The target was the single-stranded DNA-binding protein from Aerococcus.

Target sequence: MNQVQLIGRIVRDVTLQTVGQDQKKIVRNAIAVNNYRHHDKNANFIPIIAWNQRAQLMADYLQKGDEVGIVGHLHSYHYENQQGQTVHALEVVISELTFLRKKQNQSLTFDDLVGNPDEKIAQ

Starting binder sequence: HSLSLSEEEEEEEEEELEEQYKQFLKQMLQQNQELIQQLEQQLAQQQGGQGEYAQERARALYEVLQNDKQQVQQDLEEVEARQARREARRAHS

Modelled complex:
């Protein structure tokens, strides 16, 4: 069994690309998953990749900062860096998406109180 | 003034997350650059010796990584500009 389930926020603008002769669709991005230990205020940034229909769904419905639930599996790959060292990397290949943004009318400025303190003064 | 203390805590948390995000972007940029260089060598030398199929896959991945690199560079510049503006505001306090 190789399955990953995560809830987090999209960290980059979502860009849909079409590649190859069979015109496969791809989205590469990452999600920020908060590490809510009381003394550890960091996030885990997890690379994600989606293909074809799931890539299209991401491009249609998600943008930077959106909260999303994903189900997928780990894919490992390796490459050599400029020092000749083998670097092992992991990414999550998306199988399912759960869209969590904008269903609640939290105001259209969802980066107001939570994302950008400089914009809070308007209220 | 508990709200004032809560605002300071949120600002500190956002700065830590921003710094972690910046380090993540730097790592992605370095990874993309290294993968791009490997693909350039593969495309130039036809490593694997199998012409069109392997070359097409490598070229497709190369295009993806070049676009990712460009976007990551832009995101990193945006984060650095945001940090510079914050530092400038603190220097005037």
């Amino acid at each position: 069994m190789n399955q990953v389930q995560l809830i987090g926020r999209i960290v980059r603008d979502v860009t849909l690309q079409t590649v190859g002769q069979d015109q496969k669709k791809i989205v590469r991005n990452a999600i920020a998953v908060n590490n809510y230990r009381h003394h550890d205020k960091n996030a885990n940034f997890i690379p994600i990749i989606a293909w074809n229909q799931r890539a299209q769904l991401m491009a249609d419905y998600l943008q930077k900062g959106d909260e999303v639930g994903i189900v997928g599996h780990l894919h490992s790959y390796h490459y050599e860096n400029q020092q000749g060292q083998t670097v092992h990397a992991l990414e999550v290949v998306i199988s399912e998406l759960t869209f969590l943004r904008k269903k609640q009318n939290q105001s259209l400025t969802f980066d107001d109180l939570v994302g950008n303190p400089d914009e809070k003064i308007a209220q | 003034h508990s709200l004032s203390l809560s605002e300071e805590e949120e600002e500190e948390e956002e700065e830590e997350l921003e710094e972690q995000y910046k380090q993540f972007l730097k790592q992605m940029l370095q990874q993309n650059q290294e993968l791009i260089q490997q693909l350039e060598q593969q495309l130039a030398q036809q490593q694997g010796g199998q012409g069109e199929y392997a070359q097409e896959r490598a070229r497709a991945l190369y295009e993806v990584l070049q676009n990712d690199k460009q976007q990551v560079q832009q995101d990193l510049e945006e984060v650095e500009a945001r940090q510079a503006r914050r530092e400038a505001r603190r220097a005037h306090s």

All structures and binding effects described here were predicted by computation, and none was measured experimentally.

The binder mutant F24A+E34R scored far below the starting design. In binder helix 1, Phe24 had rested on target Ala30 and Phe45, and Glu34 on target Tyr79 and Asn81. The mutant could not be placed reliably on the target. Removing an aromatic ring from a hydrophobic patch was a plausible cause, although the charge reversal at position 34 may also have contributed.

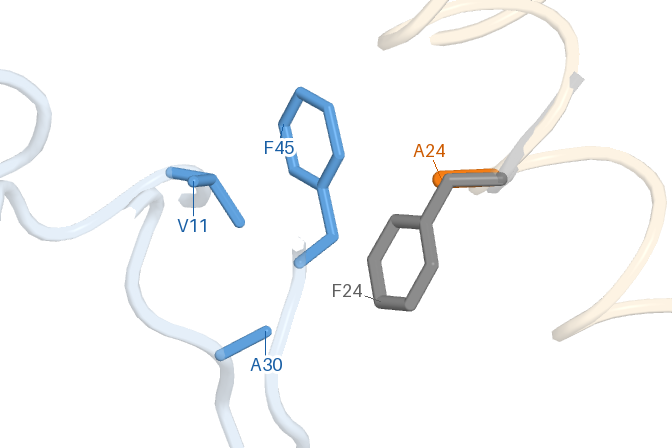
F24A laid onto the earlier pose, with the old side chain in gray, the new one in orange and target Val11, Ala30 and Phe45 in blue. Here and below, any dashes link polar atoms that lie close in one sampled model; the text follows the consensus of the predictions, so the two can differ.

Q20L+D68Y was predicted to bind much more weakly, and the starting sequence remained the working design. Binder Gln20 had hydrogen-bonded to the backbone of target Ala43, while Asp68 in binder helix 2 had formed salt bridges with target Arg12 and Arg28. No dependable complex emerged, perhaps because leucine could not supply that hydrogen bond and tyrosine offered the arginines no negative charge.

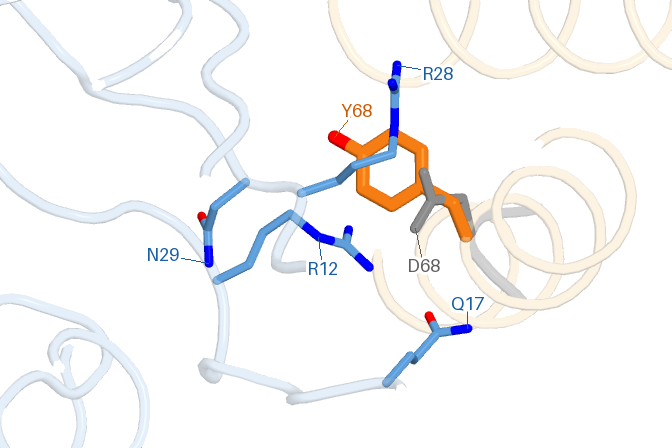
D68Y beside target Arg12, Gln17, Arg28 and Asn29.

Q20M+R89M left predicted affinity essentially unchanged and was not kept. Binder Met20 gave up the backbone hydrogen bond but lay against target Asn42, Ala43 and Phe45, suggesting that packing by a flexible side chain could compensate. Binder position 89 made no lasting target contact as either residue.

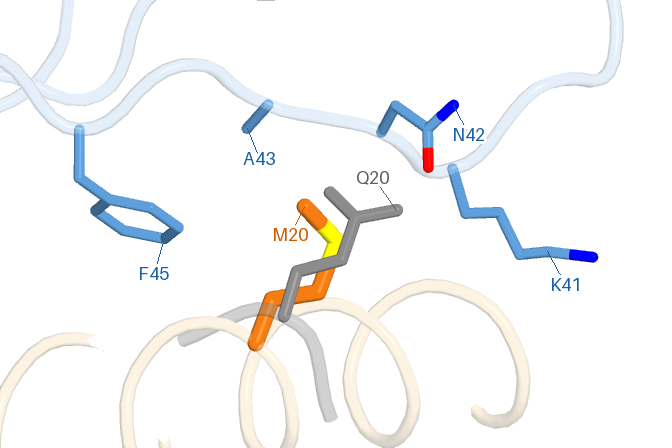
Q20M with target Lys41, Asn42, Ala43 and Phe45.

With E10W+Q20Y, predicted affinity fell, and both swaps were dropped. Binder Glu10 had only grazed target Leu113, whereas binder Gln20 had engaged target Asn42 and Ala43. The mutant's placement was uncertain. A rigid ring may have fitted position 20 less readily than glutamine or methionine, but its effect could not be separated from that of the tryptophan.

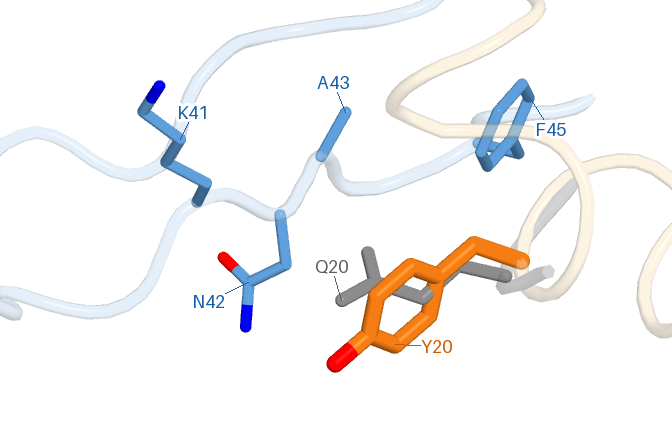
Q20Y near target Lys41, Asn42, Ala43 and Phe45.

E16N+E34D was predicted to improve binding and became the working design. Binder Glu16 had brushed target Lys41, and Asn16 stayed similarly peripheral, near target Lys41 and Asn42. Binder Asp34 retained the charge of glutamate and its packing against target Tyr79 and Asn81 with a shorter side chain. These nearly identical contacts did not explain the gain.

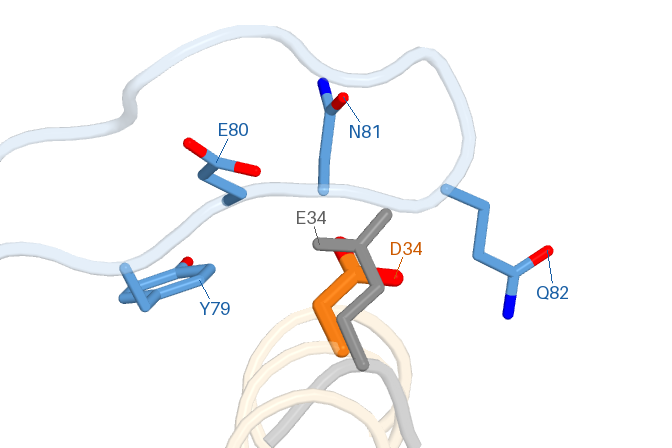
E34D alongside target Tyr79, Glu80, Asn81 and Gln82.

The predicted effect of E15Q+V72Y was negative, so the working design stood. Binder position 15 had no persistent target contact before or after. Binder Tyr72 leaned on target Arg12, which valine had scarcely reached. Binder Gln71 gained a hydrogen bond to that arginine, and new packing appeared at target Pro47 and Val19, but binder Asp75 lost its salt bridge to Arg12. The bulky ring may have disturbed an ion pair worth more than the added contacts.

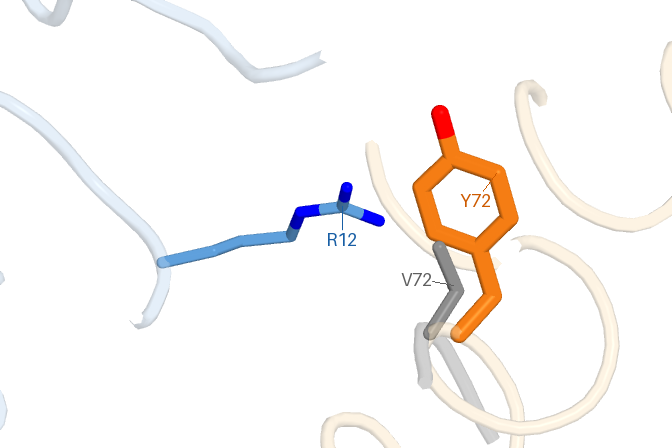
V72Y next to target Arg12.

Q31Y+L65Q was predicted to impair binding severely and was set aside. Binder Gln31 had hydrogen-bonded to target Tyr77 and lain against target Tyr79, while binder Leu65 had made only marginal contact with target Arg28. No convincing bound arrangement was found. Another ring may have crowded the target tyrosines, or losing the leucine may have loosened the packing between the binder's helices.

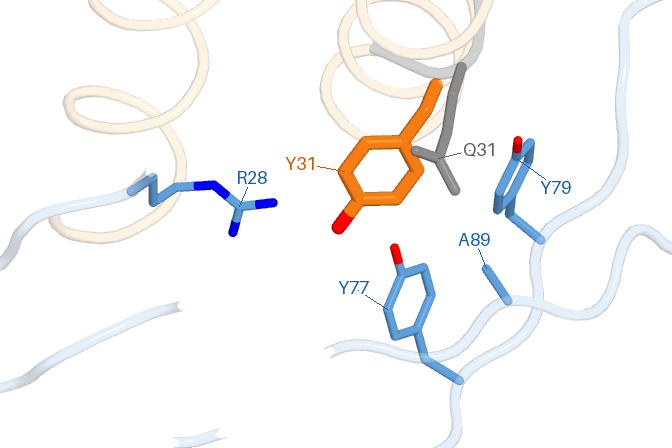
Q31Y with target Arg28, Tyr77, Tyr79 and Ala89.

Predicted affinity dropped sharply for F24L+E63I, which was also discarded. Binder Phe24 had covered target Ala30 and Phe45, whereas binder Glu63 had merely skirted target Gln17, Val19 and Gly20. As with the Ala24 mutant, the complex was poorly defined. This suggested that the patch needed a broad aromatic surface beyond simple hydrophobicity, though neither swap at position 24 was tested alone.

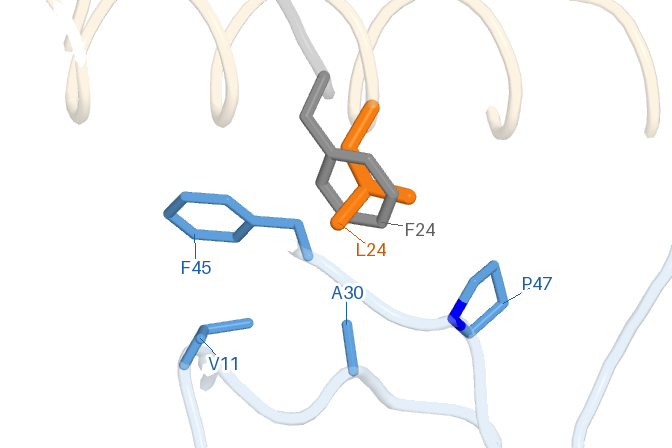
F24L among target Val11, Ala30, Phe45 and Pro47.

N32D+L35I scored above the working design and replaced it. Binder Asn32 had hardly engaged target Arg28, but the similarly sized, negatively charged Asp32 formed a salt bridge with it. Binder Ile35 sat against target Tyr79 as leucine had. The new ion pair was the likelier source of the gain, although a better fit of isoleucine remained possible.

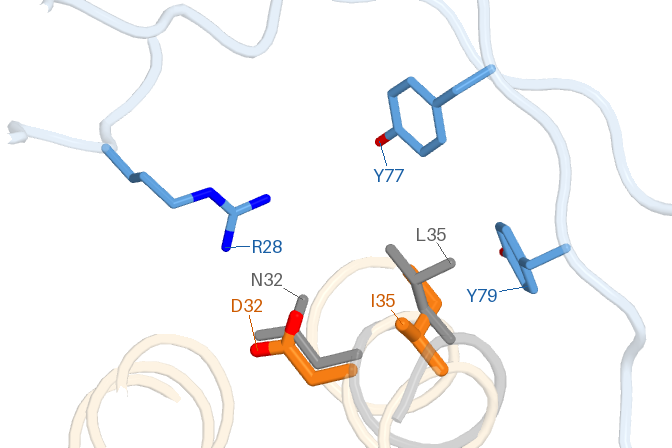
N32D+L35I with target Arg28, Tyr77 and Tyr79.

Y21E+V64F was predicted to bind more tightly and was carried forward. Binder Glu21 lost tyrosine's packing and backbone hydrogen bond at target Val11, but stayed against target Phe45 and paired with target Lys64. Binder Phe64 spread across target Gln17, Val19, Ile26 and Arg28, where valine had been contacting only Val19. The binder also shifted: its Phe24 reached target Pro47, its Leu25 met target Arg12, and its Gln31 hydrogen-bonded to target Arg28, while its Gln38 left target Tyr79. Charge pairing, wider packing and the shift could each have helped.

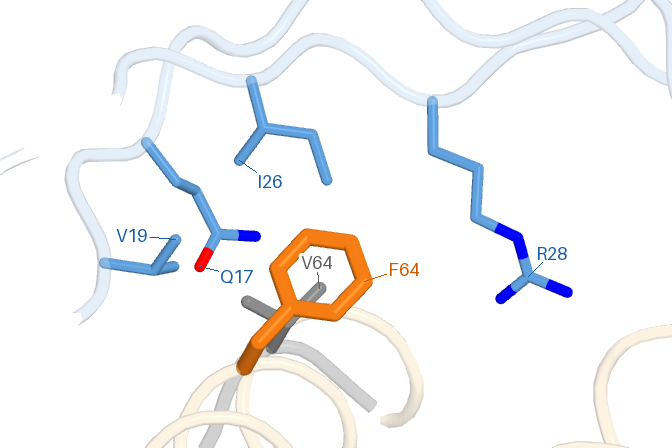
V64F beside target Gln17, Val19, Ile26 and Arg28.

Q20W+E21A had a strongly negative predicted effect and was not retained. Binder Gln20 had hydrogen-bonded to target Asn42 and the Ala43 backbone, binder Glu21 had paired with target Lys64, and both had touched target Phe45. The mutant had no well-defined position on the target, plausibly because it removed these polar links together while introducing a very large ring.

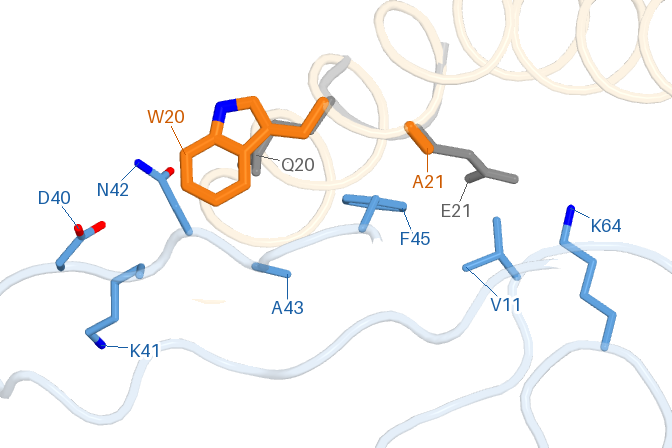
Q20W+E21A laid onto the earlier pose, near target Asn42, Ala43, Phe45 and Lys64.

D34N+Q37L scored below the working design, which stayed in place. Binder Asn34 preserved the packing against target Tyr79 and Asn81 but carried no charge. Binder Leu37 still touched target Gln82 but could not hydrogen-bond to it as glutamine had. Since the packing survived, the lost charge or the lost hydrogen bond probably accounted for the decline.

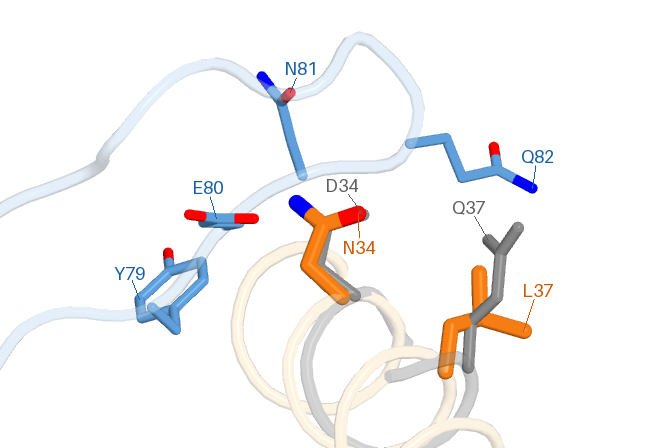
D34N+Q37L with target Tyr79, Glu80, Asn81 and Gln82.

For E21D+D68E, predicted affinity fell steeply, and neither swap was kept. Binder Glu21 had formed a salt bridge with target Lys64, and binder Asp68 with target Arg12 and Arg28. Both charges were conserved, yet no trustworthy complex resulted. Side-chain length therefore appeared to matter: Asp21 may have fallen short of the lysine, or Glu68 may have been too long to sit well by the arginines.

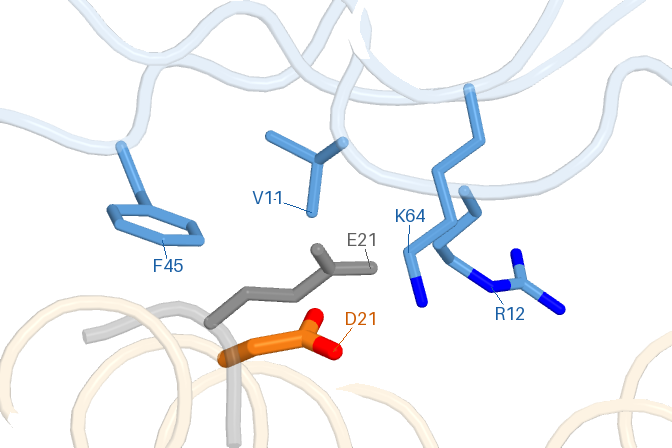
E21D near target Val11, Arg12, Phe45 and Lys64.

L17K+Q20H was predicted to bind far more weakly and was rejected. Binder Leu17 had rested on target Asn42 and Ala43, but Lys17 found no stable partner. Binder His20 touched target Lys41 in place of glutamine's hydrogen bonds and packing. Binder Phe24 also lost target Pro47. This part of helix 1 seemed to have loosened, a cost evidently not offset when binder Glu78 moved away from the like-charged target Asp13.

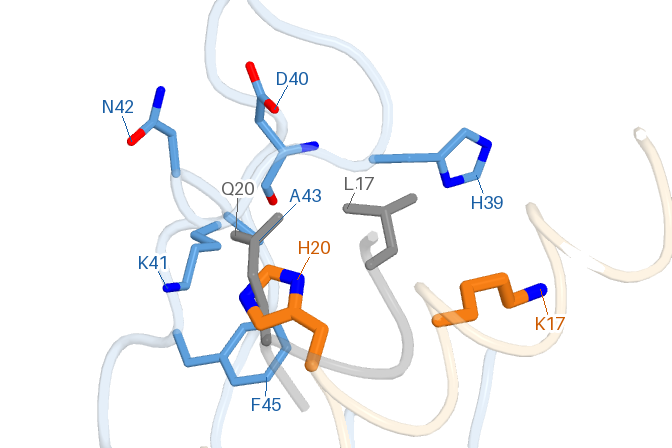
L17K+Q20H alongside target Lys41, Asn42, Ala43 and Phe45.

N16A+Q20N was predicted to impair binding, leaving the working design unchanged. Binder Ala16 lay against target Lys41, whereas asparagine had only brushed target Asn42. Binder Asn20 held on to target Asn42 and Phe45 but missed the Ala43 backbone, probably because its amide sat on a shorter stalk. Binder Leu17 and Phe24 also lost their contacts with target Ala43 and Pro47, respectively.

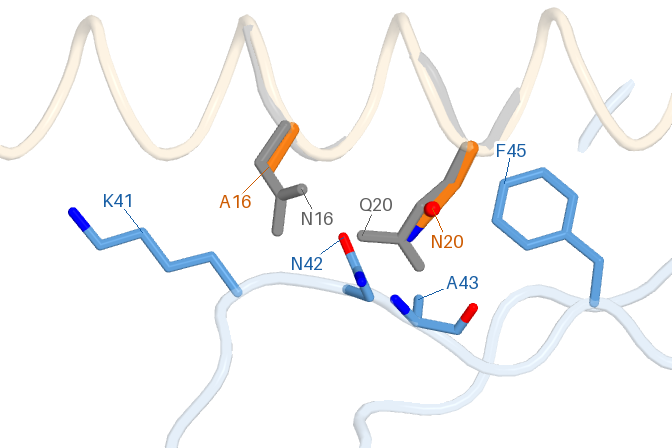
N16A+Q20N with target Lys41, Asn42, Ala43 and Phe45, the old binder laid onto the new pose.

D34E+V72A scored below the working design and was not adopted. Binder Glu34 met target Tyr79 and Asn81 as aspartate had, and binder Ala72, like valine, scarcely reached target Arg12. Farther away, binder Phe24 lost target Pro47. The contacts at the swapped positions offered no explanation, although the result agreed with the earlier gain when Asp34 was introduced.

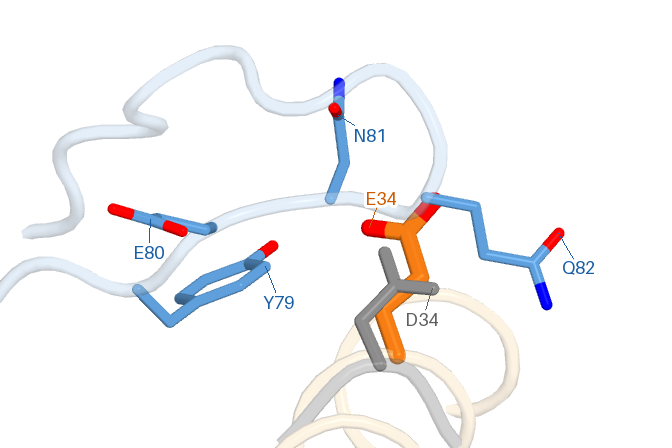
D34E beside target Tyr79, Glu80, Asn81 and Gln82.

The predicted effect of A60G+F64Y was strongly negative, and the pair was dropped. Binder position 60 remained at the fringe of the interface near target Gly20, and binder Tyr64 covered the same target residues as phenylalanine. However, binder Asn67 lost its hydrogen bond to target Gln17, and binder Leu17 left target Ala43. The added hydroxyl may have disturbed the fit around Gln17, or glycine may have destabilized helix 2.

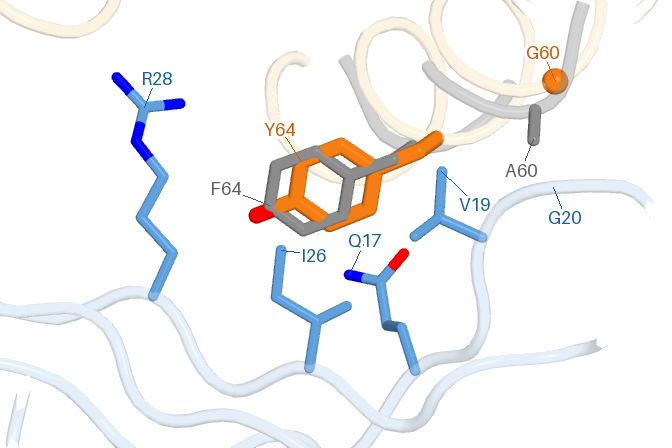
A60G+F64Y with target Gln17, Val19, Gly20, Ile26 and Arg28.

With V72L+D75E, predicted affinity rose, and both swaps were kept. Binder Leu72 settled against target Arg12, which valine had only grazed. Binder Glu75 preserved aspartate's packing and salt bridge with that arginine and, together with binder Gln71, gained hydrogen bonding to the backbone of target Asp13. The longer side chains apparently added contact without breaking the ion pair lost in the Tyr72 mutant. The gain came even though Glu75 remained near the negative charge of Asp13 and binder Leu17 lost target Ala43.

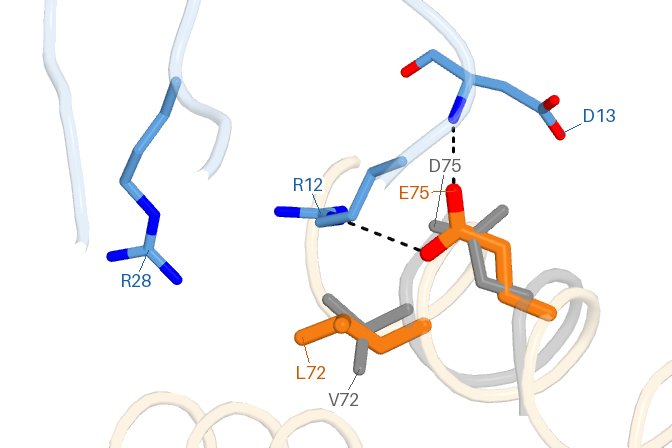
V72L+D75E near target Arg12, Asp13 and Arg28.

This mutant was the best design overall. It carried E16N+Y21E+N32D+E34D+L35I+V64F+V72L+D75E, scored far above the starting design and had a confidently predicted interface.

Final binder sequence: HSLSLSEEEEEEEEENLEEQEKQFLKQMLQQDQDIIQQLEQQLAQQQGGQGEYAQERARALYEFLQNDKQQLQQELEEVEARQARREARRAHS

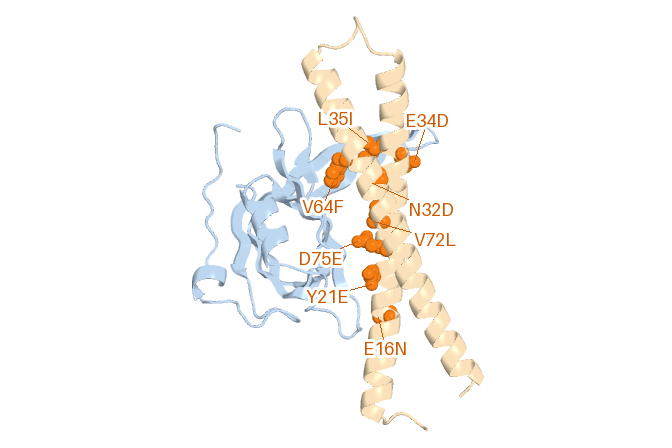
The whole final complex, with the target in pale blue, the binder in pale orange and the side chains that differ from the start as orange spheres.

Taken together, the predictions favored a binder that combined aromatic packing with accurately placed acids, although the pairing of swaps left each individual preference an inference. Phenylalanine suited binder position 24, over target Val11, Ala30, Phe45 and Pro47, and binder position 64, over target Gln17, Val19, Ile26 and Arg28. Among the target's basic residues, Lys64 was met by binder Glu21, Arg28 by binder Asp32 and Asp68, and Arg12 by binder Asp68 and Glu75, with binder Leu72 packed alongside.

Around these, the predictions favored polar side chains of suitable reach. Binder Gln20 hydrogen-bonded to target Asn42 and the Ala43 backbone, and methionine was the only replacement tried that appeared to be tolerated. Along the target segment from Tyr77 to Gln82, binder Gln31, Gln37 and Gln38 supplied hydrogen bonds, while binder Asp34 and Ile35 supplied packing.

The binder changes that the predictions disfavored included shrinking Phe24, placing rings at positions 20, 31, 68 or 72, shortening Gln20, putting lysine at 17, replacing Asp34, and combining glycine at 60 with tyrosine at 64. They also argued against treating aspartate and glutamate as interchangeable, since the best design used the longer acid at binder positions 21 and 75 and the shorter one at 32, 34 and 68.